Shaping a minibinder against an archaeal adenylate kinase

The starting design is a 66-residue helical minibinder that lays its second helix, and the loop after it, across adenylate kinase from Candidatus Woesearchaeota. All structures and outcomes here are computational predictions for the interface, not measurements.

Target sequence: MKIIFIGMPGSGKGTQSELVAKRYGIPHISTGDIFRENISAGTPLGKKADKLIKSGKLVPDSITNRIVAKRISDPDCMKGFILDGYPRNRNQAEFLEKHSKIDVVVLINLDDETARKRIRGRYNCPNCGRNYNIFTGPIPKKDSLCDSCGSALVQRKDDEESSFWHRMEIYHRITEPLVRYYREKGTLIEVNGNQPVPDVQKELIKKLGTTIFSK

Starting binder: DLAELFSELKRLMKKADPEKRKKLRKIYDTYYNIFLDASLLFQDDDGEDIRNAKKKEFKEIVKEAQ

Computed backbone of the complex, before any changes:
């Protein structure tokens, strides 16, 4: 089962994609993580990407497409996968369609003001990297402490309000044509992100079950 | 020029005690991820404005770490 997740910052996309990955026993593949892994390992593509990032330049679709195509060809992707943060434009979406048939694209819908509140509520564990959100969950069992390792949680610096509005503007500009592309293909399902995490998950699992069995 | 800022942080980390090195690594990773996301998201001049604003912020933080 091959799934793409789309959603604005603060939509709960990461939380929902992780829960679905666990439910279906398939890898959650973040484009940022793939790049970080290649850069850290010093692969040829990672070295090219590192130079572009440090020069303040775009990473061209040819590099992004190759890194993703290589990752989804790994043995752990045989039963399917979840892509998060890719595709980010029509050219990438068309490349992906030629490389691997996507079963469903999930859009987690959320209004801009609610997303802003959620960005302000994001915390992460600096030790183990686990993420929390005081508005949407997962909420730490002990205030300000990681449930997994007990380290003090830190509010994410990149959740500053001004940075949020710039990311929101970019999301609407870049992602709107992508959502339209997948809606026209008939593979898009939309989920209301303005619900508690369990209710978003319930709606999502119901819609995923309907879409998969209808194919 | 971003390359110079990241190189300076690495230089500072090599000289730092373990506690300061951890702090500097967090700064490095935070800004690297910001610029990584910017390089993946942008196809126009809007990305340039965001990168320039974050570059100014990053430059001040690296200066303070020296």
């Amino acid at each position: 089962m091959k799934i793409i997740f789309i959603g604005m910052p603060g939509s709960g996309k990461g939380t929902q994609s992780e829960l679905v990955a666990k439910r279906y026993g398939i890898p959650h593949i973040s484009t940022g993580d793939i790049f970080r892994e290649n850069i850290s390992a010093g692969t040829p593509l990672g070295k090219k990407a590192d130079k572009l990032i440090k020069s303040g330049k775009l990473v061209p679709d040819s590099i992004t497409n190759r890194i993703v195509a290589k990752r989804i060809s790994d043995p752990d992707c045989m039963k399917g996968f979840i892509l998060d943060g890719y595709p980010r434009n029509r050219n990438q979406a068309e490349f992906l369609e030629k490389h691997s048939k996507i079963d469903v694209v999930v859009l987690i819908n959320l209004d801009d003001e609610t997303a802003r509140k959620r960005i302000r509520g994001r915390y992460n564990c600096p030790n183990c990297g686990r993420n929390y959100n005081i508005f949407t969950g997962p909420i730490p069992k002990k205030d300000s402490l990681c449930d997994s390792c007990g380290s003090a949680l830190v509010q994410r610096k990149d959740d500053e309000e001004s940075s949020f509005w710039h990311r929101m503007e970019i999301y609407h500009r870049i992602t709107e044509p992508l959502v339209r592309y997948y809606r026209e293909k008939g593979t898009l399902i939309e989920v209301n992100g303005n619900q508690p995490v369990p209710d978003v998950q319930k709606e999502l699992i119901k819609k995923l079950g309907t879409t998969i069995f209808s194919k | 020029d971003l390359a110079e800022l990241f190189s300076e942080l690495k230089r500072l980390m090599k000289k730092a005690d373990p506690e300061k090195r951890k702090k500097l690594r967090k700064i490095y990773d935070t800004y690297y991820n910001i610029f990584l996301d910017a390089s993946l998201l942008f196809q126009d001049d809007d990305g340039e404005d965001i990168r320039n604003a974050k570059k100014k912020e990053f430059k001040e933080i690296v200066k303070e770490a020296q």

On the binder's second helix, Tyr32, Leu36 and Leu40 cover a largely hydrophobic patch that includes the target's Phe35, Ile39, Ile53 and Val59. The first helix rests against target Lys54, while the loop and third helix reach target Ile170 and its neighbours. Each trial mutates the parent sequence, meaning the best design so far.

What does Y31F/L36E do? Predicted affinity decreases sharply, and the parent sequence stays. The model cannot place this variant with confidence. Binder Tyr31 has no steady contact to lose, but Leu36 normally lies against target Phe35, Arg36 and Ile53. Putting a charge into that greasy spot is the likelier problem, though the pair cannot be separated.

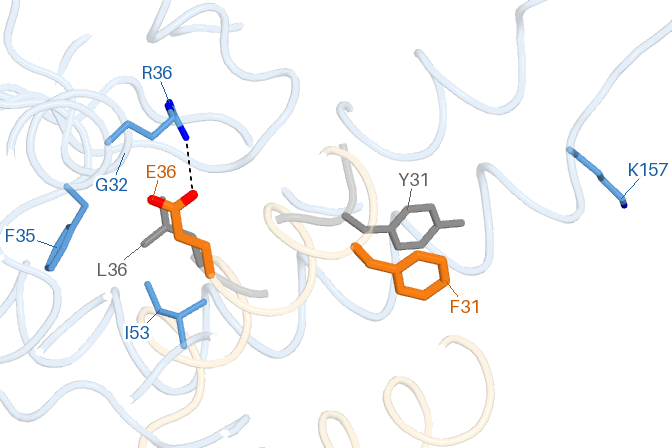
Y31F/L36E near target Phe35, Arg36 and Ile53, with old side chains in gray, new ones in orange and target residues in blue. Here and below, any dashes link polar atoms that lie close in one sampled model; some don't hold up in repeat predictions, and the text doesn't count them.

How about I34Y/S39A? Computed binding goes up, and both mutations are carried forward. On the second helix, Ser39 gives up a hydrogen bond to the backbone of target Lys57, and Ala39 instead sits against target Leu58, keeping the backbone hydrogen bond to Val59. Binder position 34 goes from no steady contact to grazing target Ser163, and binder Asp37 gains a salt bridge to target Arg36. A methyl group plausibly suits a leucine neighbour, but neither mutation can take sole credit.

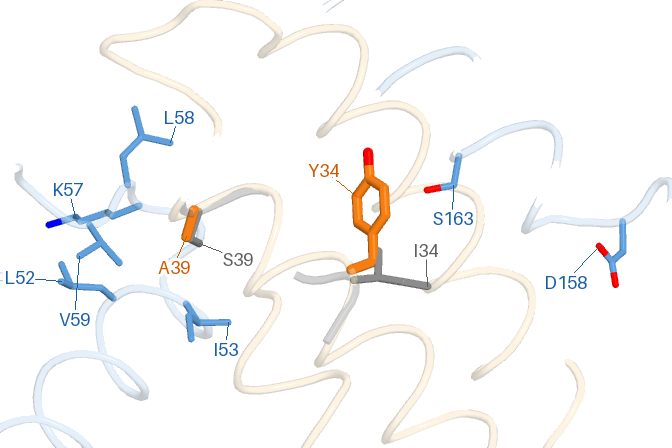
I34Y/S39A with target Lys57, Leu58, Val59 and Ser163.

What happens with I50E, on the third helix? It is predicted to improve binding and joins the parent sequence. Ile50 leans on target His166 and Ile170, whereas Glu50 only brushes Ser163 and His166. Those contacts do not explain the gain, although an acid may be welcome on a target helix that carries Arg167 and Arg173.

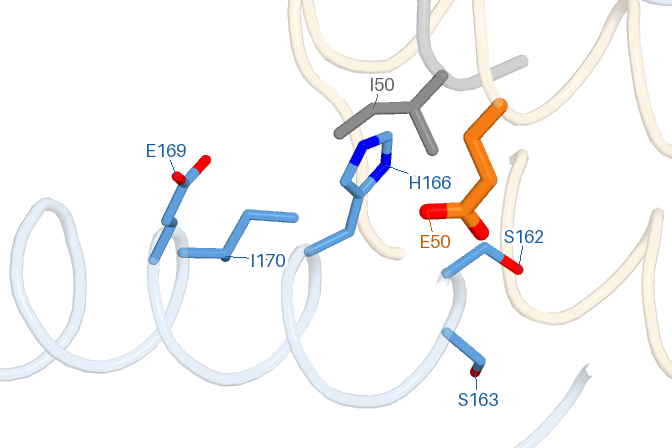
I50E beside target Ser163, His166 and Ile170.

And L2V/R51M? The binder is much less likely to bind, by the model, so the pair is dropped. On the first helix, Val2 keeps the contact Leu2 has with target Lys54 and adds Ser55. On the third, Met51 touches target Gly56 and Lys57, where Arg51 touches Leu58. Nothing in these small shifts clearly accounts for so large a loss.

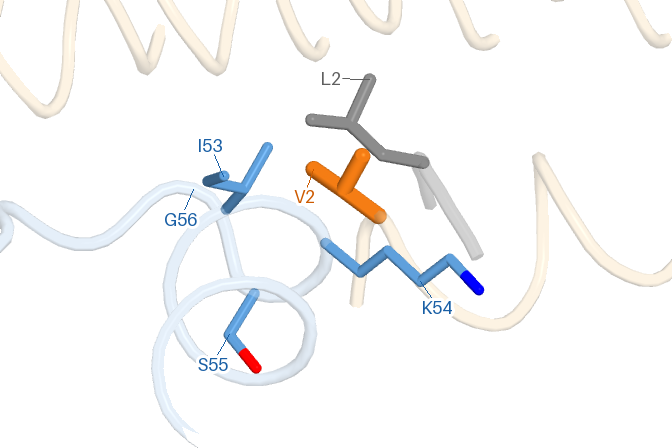
L2V next to target Lys54 and Ser55.

What follows from F42L, in the loop? Predicted affinity decreases, and Phe42 stays. Its ring spans target Leu58 and Ile170, while leucine makes only glancing contacts, with Leu58, Val59 and Asn89 among others. Binder Ala39 also loses its hold on Leu58. The ring probably supplies the reach to touch both sides of this site.

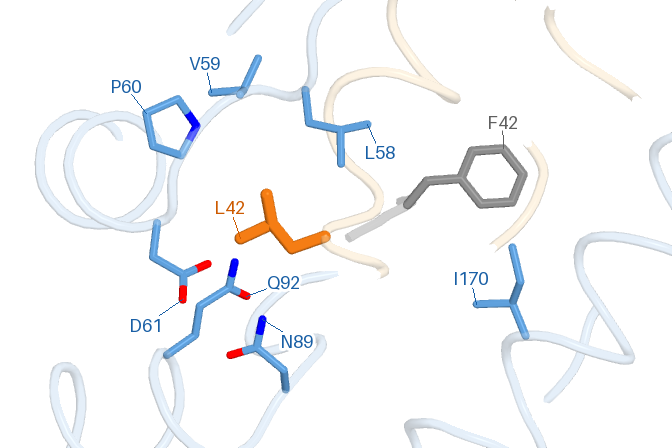
F42L among target Leu58, Val59, Asn89 and Ile170.

Where does L40Y lead? Computed binding goes down, and the mutation is set aside. Binder Leu40 fits against target Thr31, Phe35 and Val59. Tyrosine keeps the first two and hydrogen-bonds to the backbone of target Gly32, but loses Val59, and binder Ala39 comes away from target Leu58. The new hydrogen bond apparently cannot pay for a poorer fit.

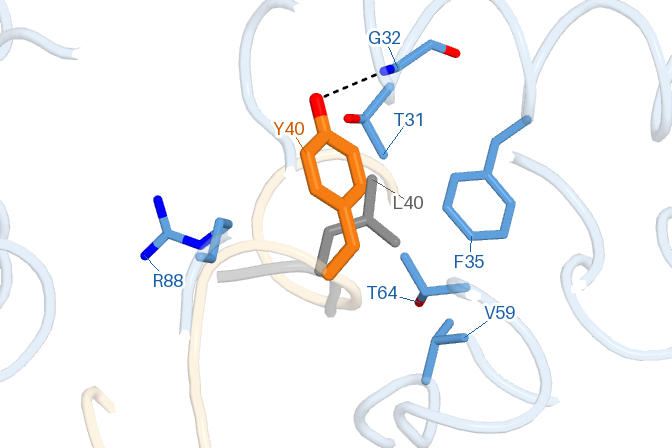
L40Y with target Thr31, Gly32, Phe35 and Val59.

What about A39Q/L40F, at neighbouring sites on the second helix? The pair is predicted to be very damaging and is not kept. Gln39 touches more than alanine does, reaching target Ile53 and hydrogen-bonding to the backbones of Lys57 and Val59. Yet Phe40, like Tyr40, loses target Val59, and binder Phe42 leaves target Leu58. Extra bulk may crowd this stretch, though either mutation could be responsible.

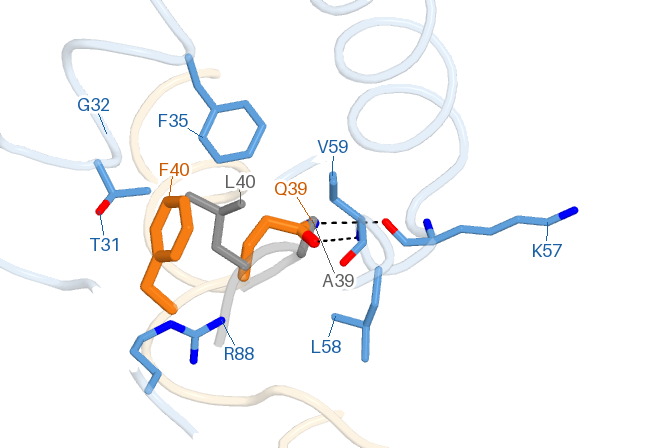
A39Q/L40F with target Phe35, Lys57, Leu58, Val59 and Arg88.

How does L36F/Q43A fare? It is predicted to impair binding, leaving the parent sequence unchanged. Phe36 keeps leucine's partners and adds target Gly32 and Ile39, but binder Tyr32 loses Ile39, as though the new ring displaces it. In the loop, Gln43 lightly touches target Leu58, Asp61 and Asn89, and alanine retains only Leu58. The cost could come from either site.

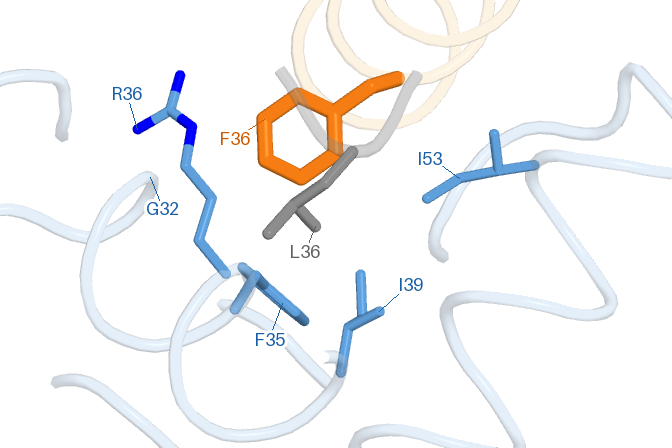
L36F against target Gly32, Phe35, Arg36, Ile39 and Ile53.

What does Q43I do alone? Predicted affinity decreases, so Gln43 remains. Isoleucine still skims target Leu58 but misses the polar Asp61 and Asn89. Such faint contacts are thin evidence, but a long, flexible, polar side chain may suit this loop position better than a branched hydrophobic one.

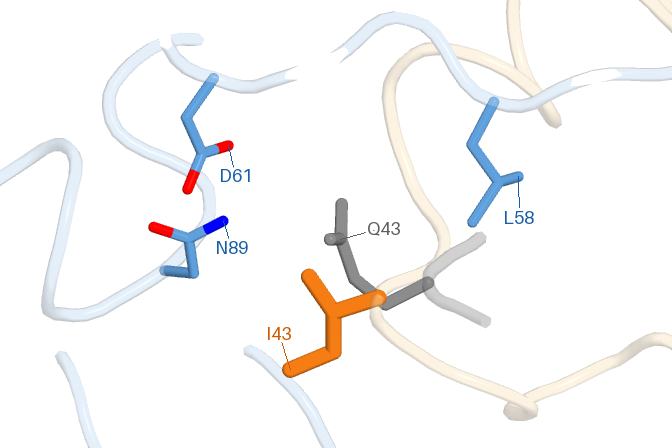
Q43I near target Leu58, Asp61 and Asn89.

And F42V? Computed binding goes down, and the loop keeps its phenylalanine. Valine trades target Leu58 and Ile170 for Arg88, Asn89 and Ile174. Binder Asp44 gains a salt bridge to target Arg173, but Ala39 slips off target Leu58, as it does with F42L. Both smaller side chains seem unable to hold the arrangement that the ring supports.

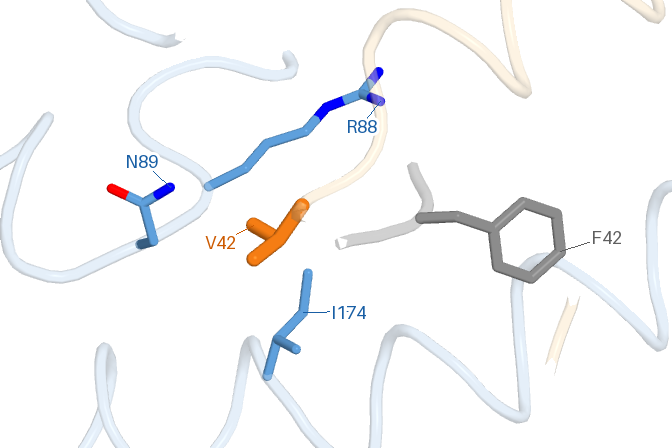
F42V with target Arg88, Asn89 and Ile174, the old binder laid onto the new pose.

What comes of D37Y/Q43D? The binder is less likely to bind, by the model, and neither mutation is kept. In the current parent sequence, Asp37 on the second helix only grazes target Arg36 and Arg88, and tyrosine is just as loose against Arg88 and Arg167. Binder Asp43 brushes target Leu58 and Arg173 but not Asp61 or Asn89, and Phe42 loses target Leu58. That lost packing may matter, but it cannot be pinned on one mutation.

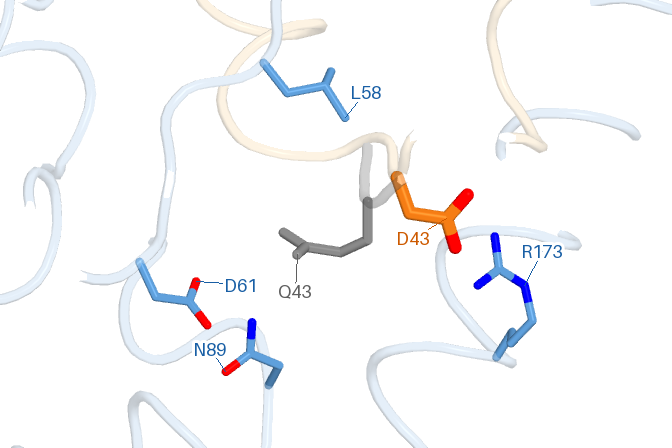
Q43D near target Leu58, Asp61, Asn89 and Arg173.

What is the effect of L41E/I61Q? The pair is predicted to be advantageous and becomes part of the parent sequence. Leu41, at the end of the second helix, lies against target Arg88 and Ile170. Glu41 instead forms a salt bridge with target Arg167, which binder Phe42 now touches too. Position 61, on the third helix, has no steady contact before or after. The charge pair is the natural explanation, although L41E is not tested alone.

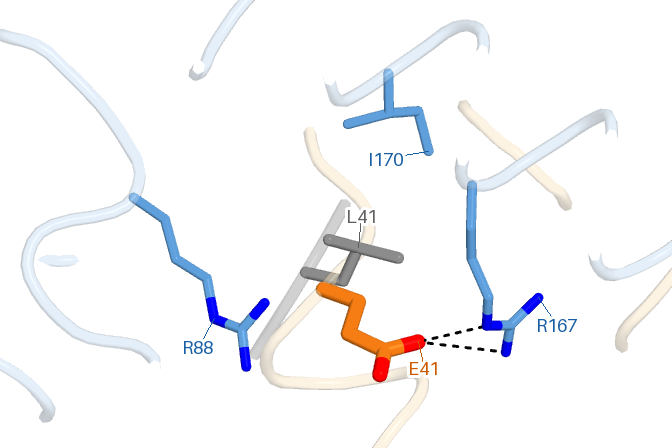
L41E with target Arg88, Arg167 and Ile170.

How about A39E/E41Y? Predicted affinity decreases steeply, no reliable pose emerges, and the variant is discarded. The mutations put a charge where binder Ala39 meets target Leu58, and remove the acid that pairs with target Arg167. Either could plausibly unsettle the interface.

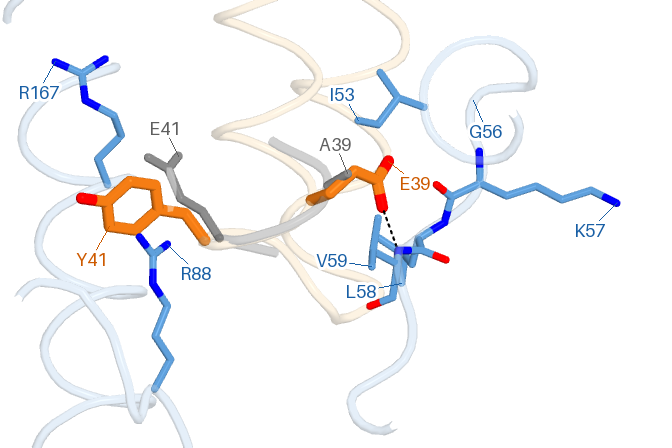
A39E/E41Y with target Lys57, Leu58, Val59 and Arg167.

What happens with L2Y/D37Y? Computed binding goes down a long way, so the parent sequence stands. Binder Tyr2 keeps the contact with target Lys54, adds a backbone hydrogen bond to it and reaches Gly56. Binder Asp37, now salt-bridged to target Arg36, gives way to a tyrosine that hydrogen-bonds to Arg167, while Glu41 loses its salt bridge to that arginine and Phe42 its contact. Tyr37 may be competing for Arg167, though Tyr2 could share the blame.

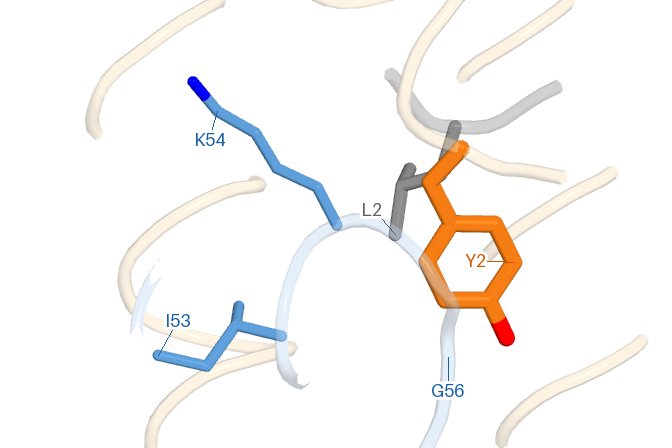
L2Y beside target Ile53, Lys54 and Gly56.

And Q43G/E50L? The pair is predicted to impair binding and is left behind. In this parent sequence, Glu50 hydrogen-bonds to target Ser163 and His166 and forms a salt bridge with Arg167. Leucine can only rest against target Ser162 and His166, which fits the earlier preference for glutamate over isoleucine. Glycine also gives up the contact between binder Gln43 and target Ile174, so both mutations may contribute.

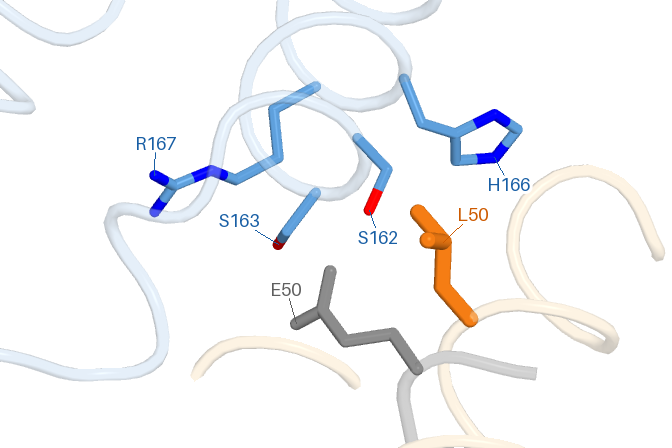
E50L with target Ser162, Ser163, His166 and Arg167.

What does D29N/Q43G do? Predicted affinity decreases, and neither mutation is adopted. Binder position 29, on the second helix, makes no steady contact as either residue. Gly43 again loses target Ile174 and merely skims Leu58, while binder Asp37 loses its salt bridge to target Arg36 and Phe42 leaves Arg167. A loop loosened by glycine is a reasonable suspect, though D29N is not ruled out.

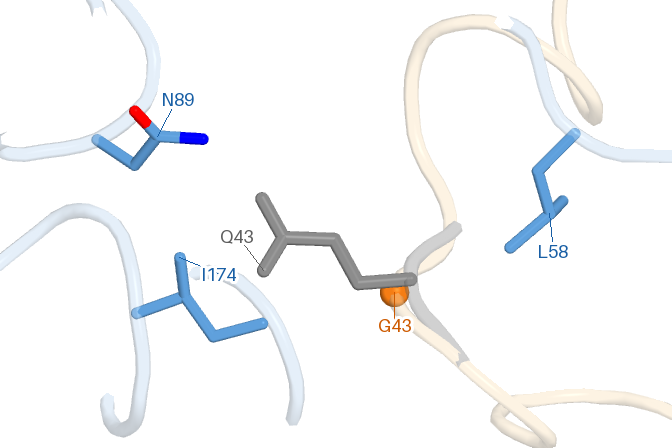
Q43G near target Leu58, Asn89 and Ile174.

The best design overall carries I34Y/S39A/L41E/I50E/I61Q. Its interface is modelled with confidence, and its predicted binding is far better than that of the starting design.

Final binder: DLAELFSELKRLMKKADPEKRKKLRKIYDTYYNYFLDAALEFQDDDGEDERNAKKKEFKEQVKEAQ

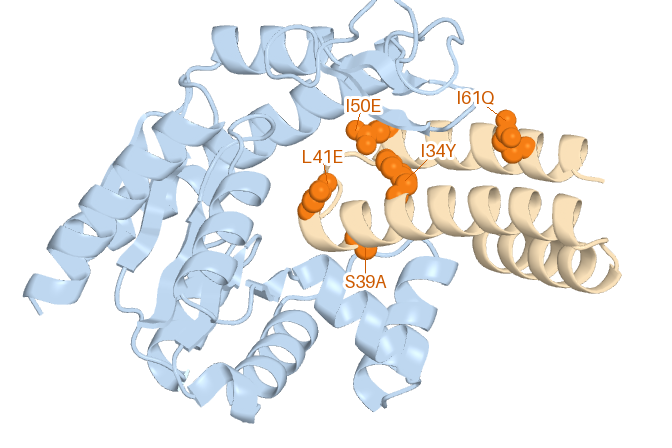
The final complex, with the target in pale blue, the binder in pale orange and side chains that differ from the start as orange spheres.

Against this target, the predictions favor a snug hydrophobic core flanked by acids. Binder Tyr32, Leu36 and Leu40 cover the patch around target Phe35, Ile53 and Val59, with a small Ala39 against Leu58 and its backbone bonded to Val59. Binder Phe42 needs its ring to span target Leu58 and Ile170, glutamine fares best of the residues tried at 43, and the first helix keeps Leu2 against target Lys54. Around that core, binder Glu41 and Glu50 pair with target Arg167, Asp37 with Arg36, and Asp46 with Arg173.

The predictions disfavor shrinking binder position 42, placing an aromatic ring at 40 and replacing Gln43. Judging from paired mutations only, they also argue against charge or extra bulk at 36 and 39, and against trading the acids at 37 and 41 for tyrosine. Added contacts alone are a poor guide, since several variants gain them and still lose predicted affinity.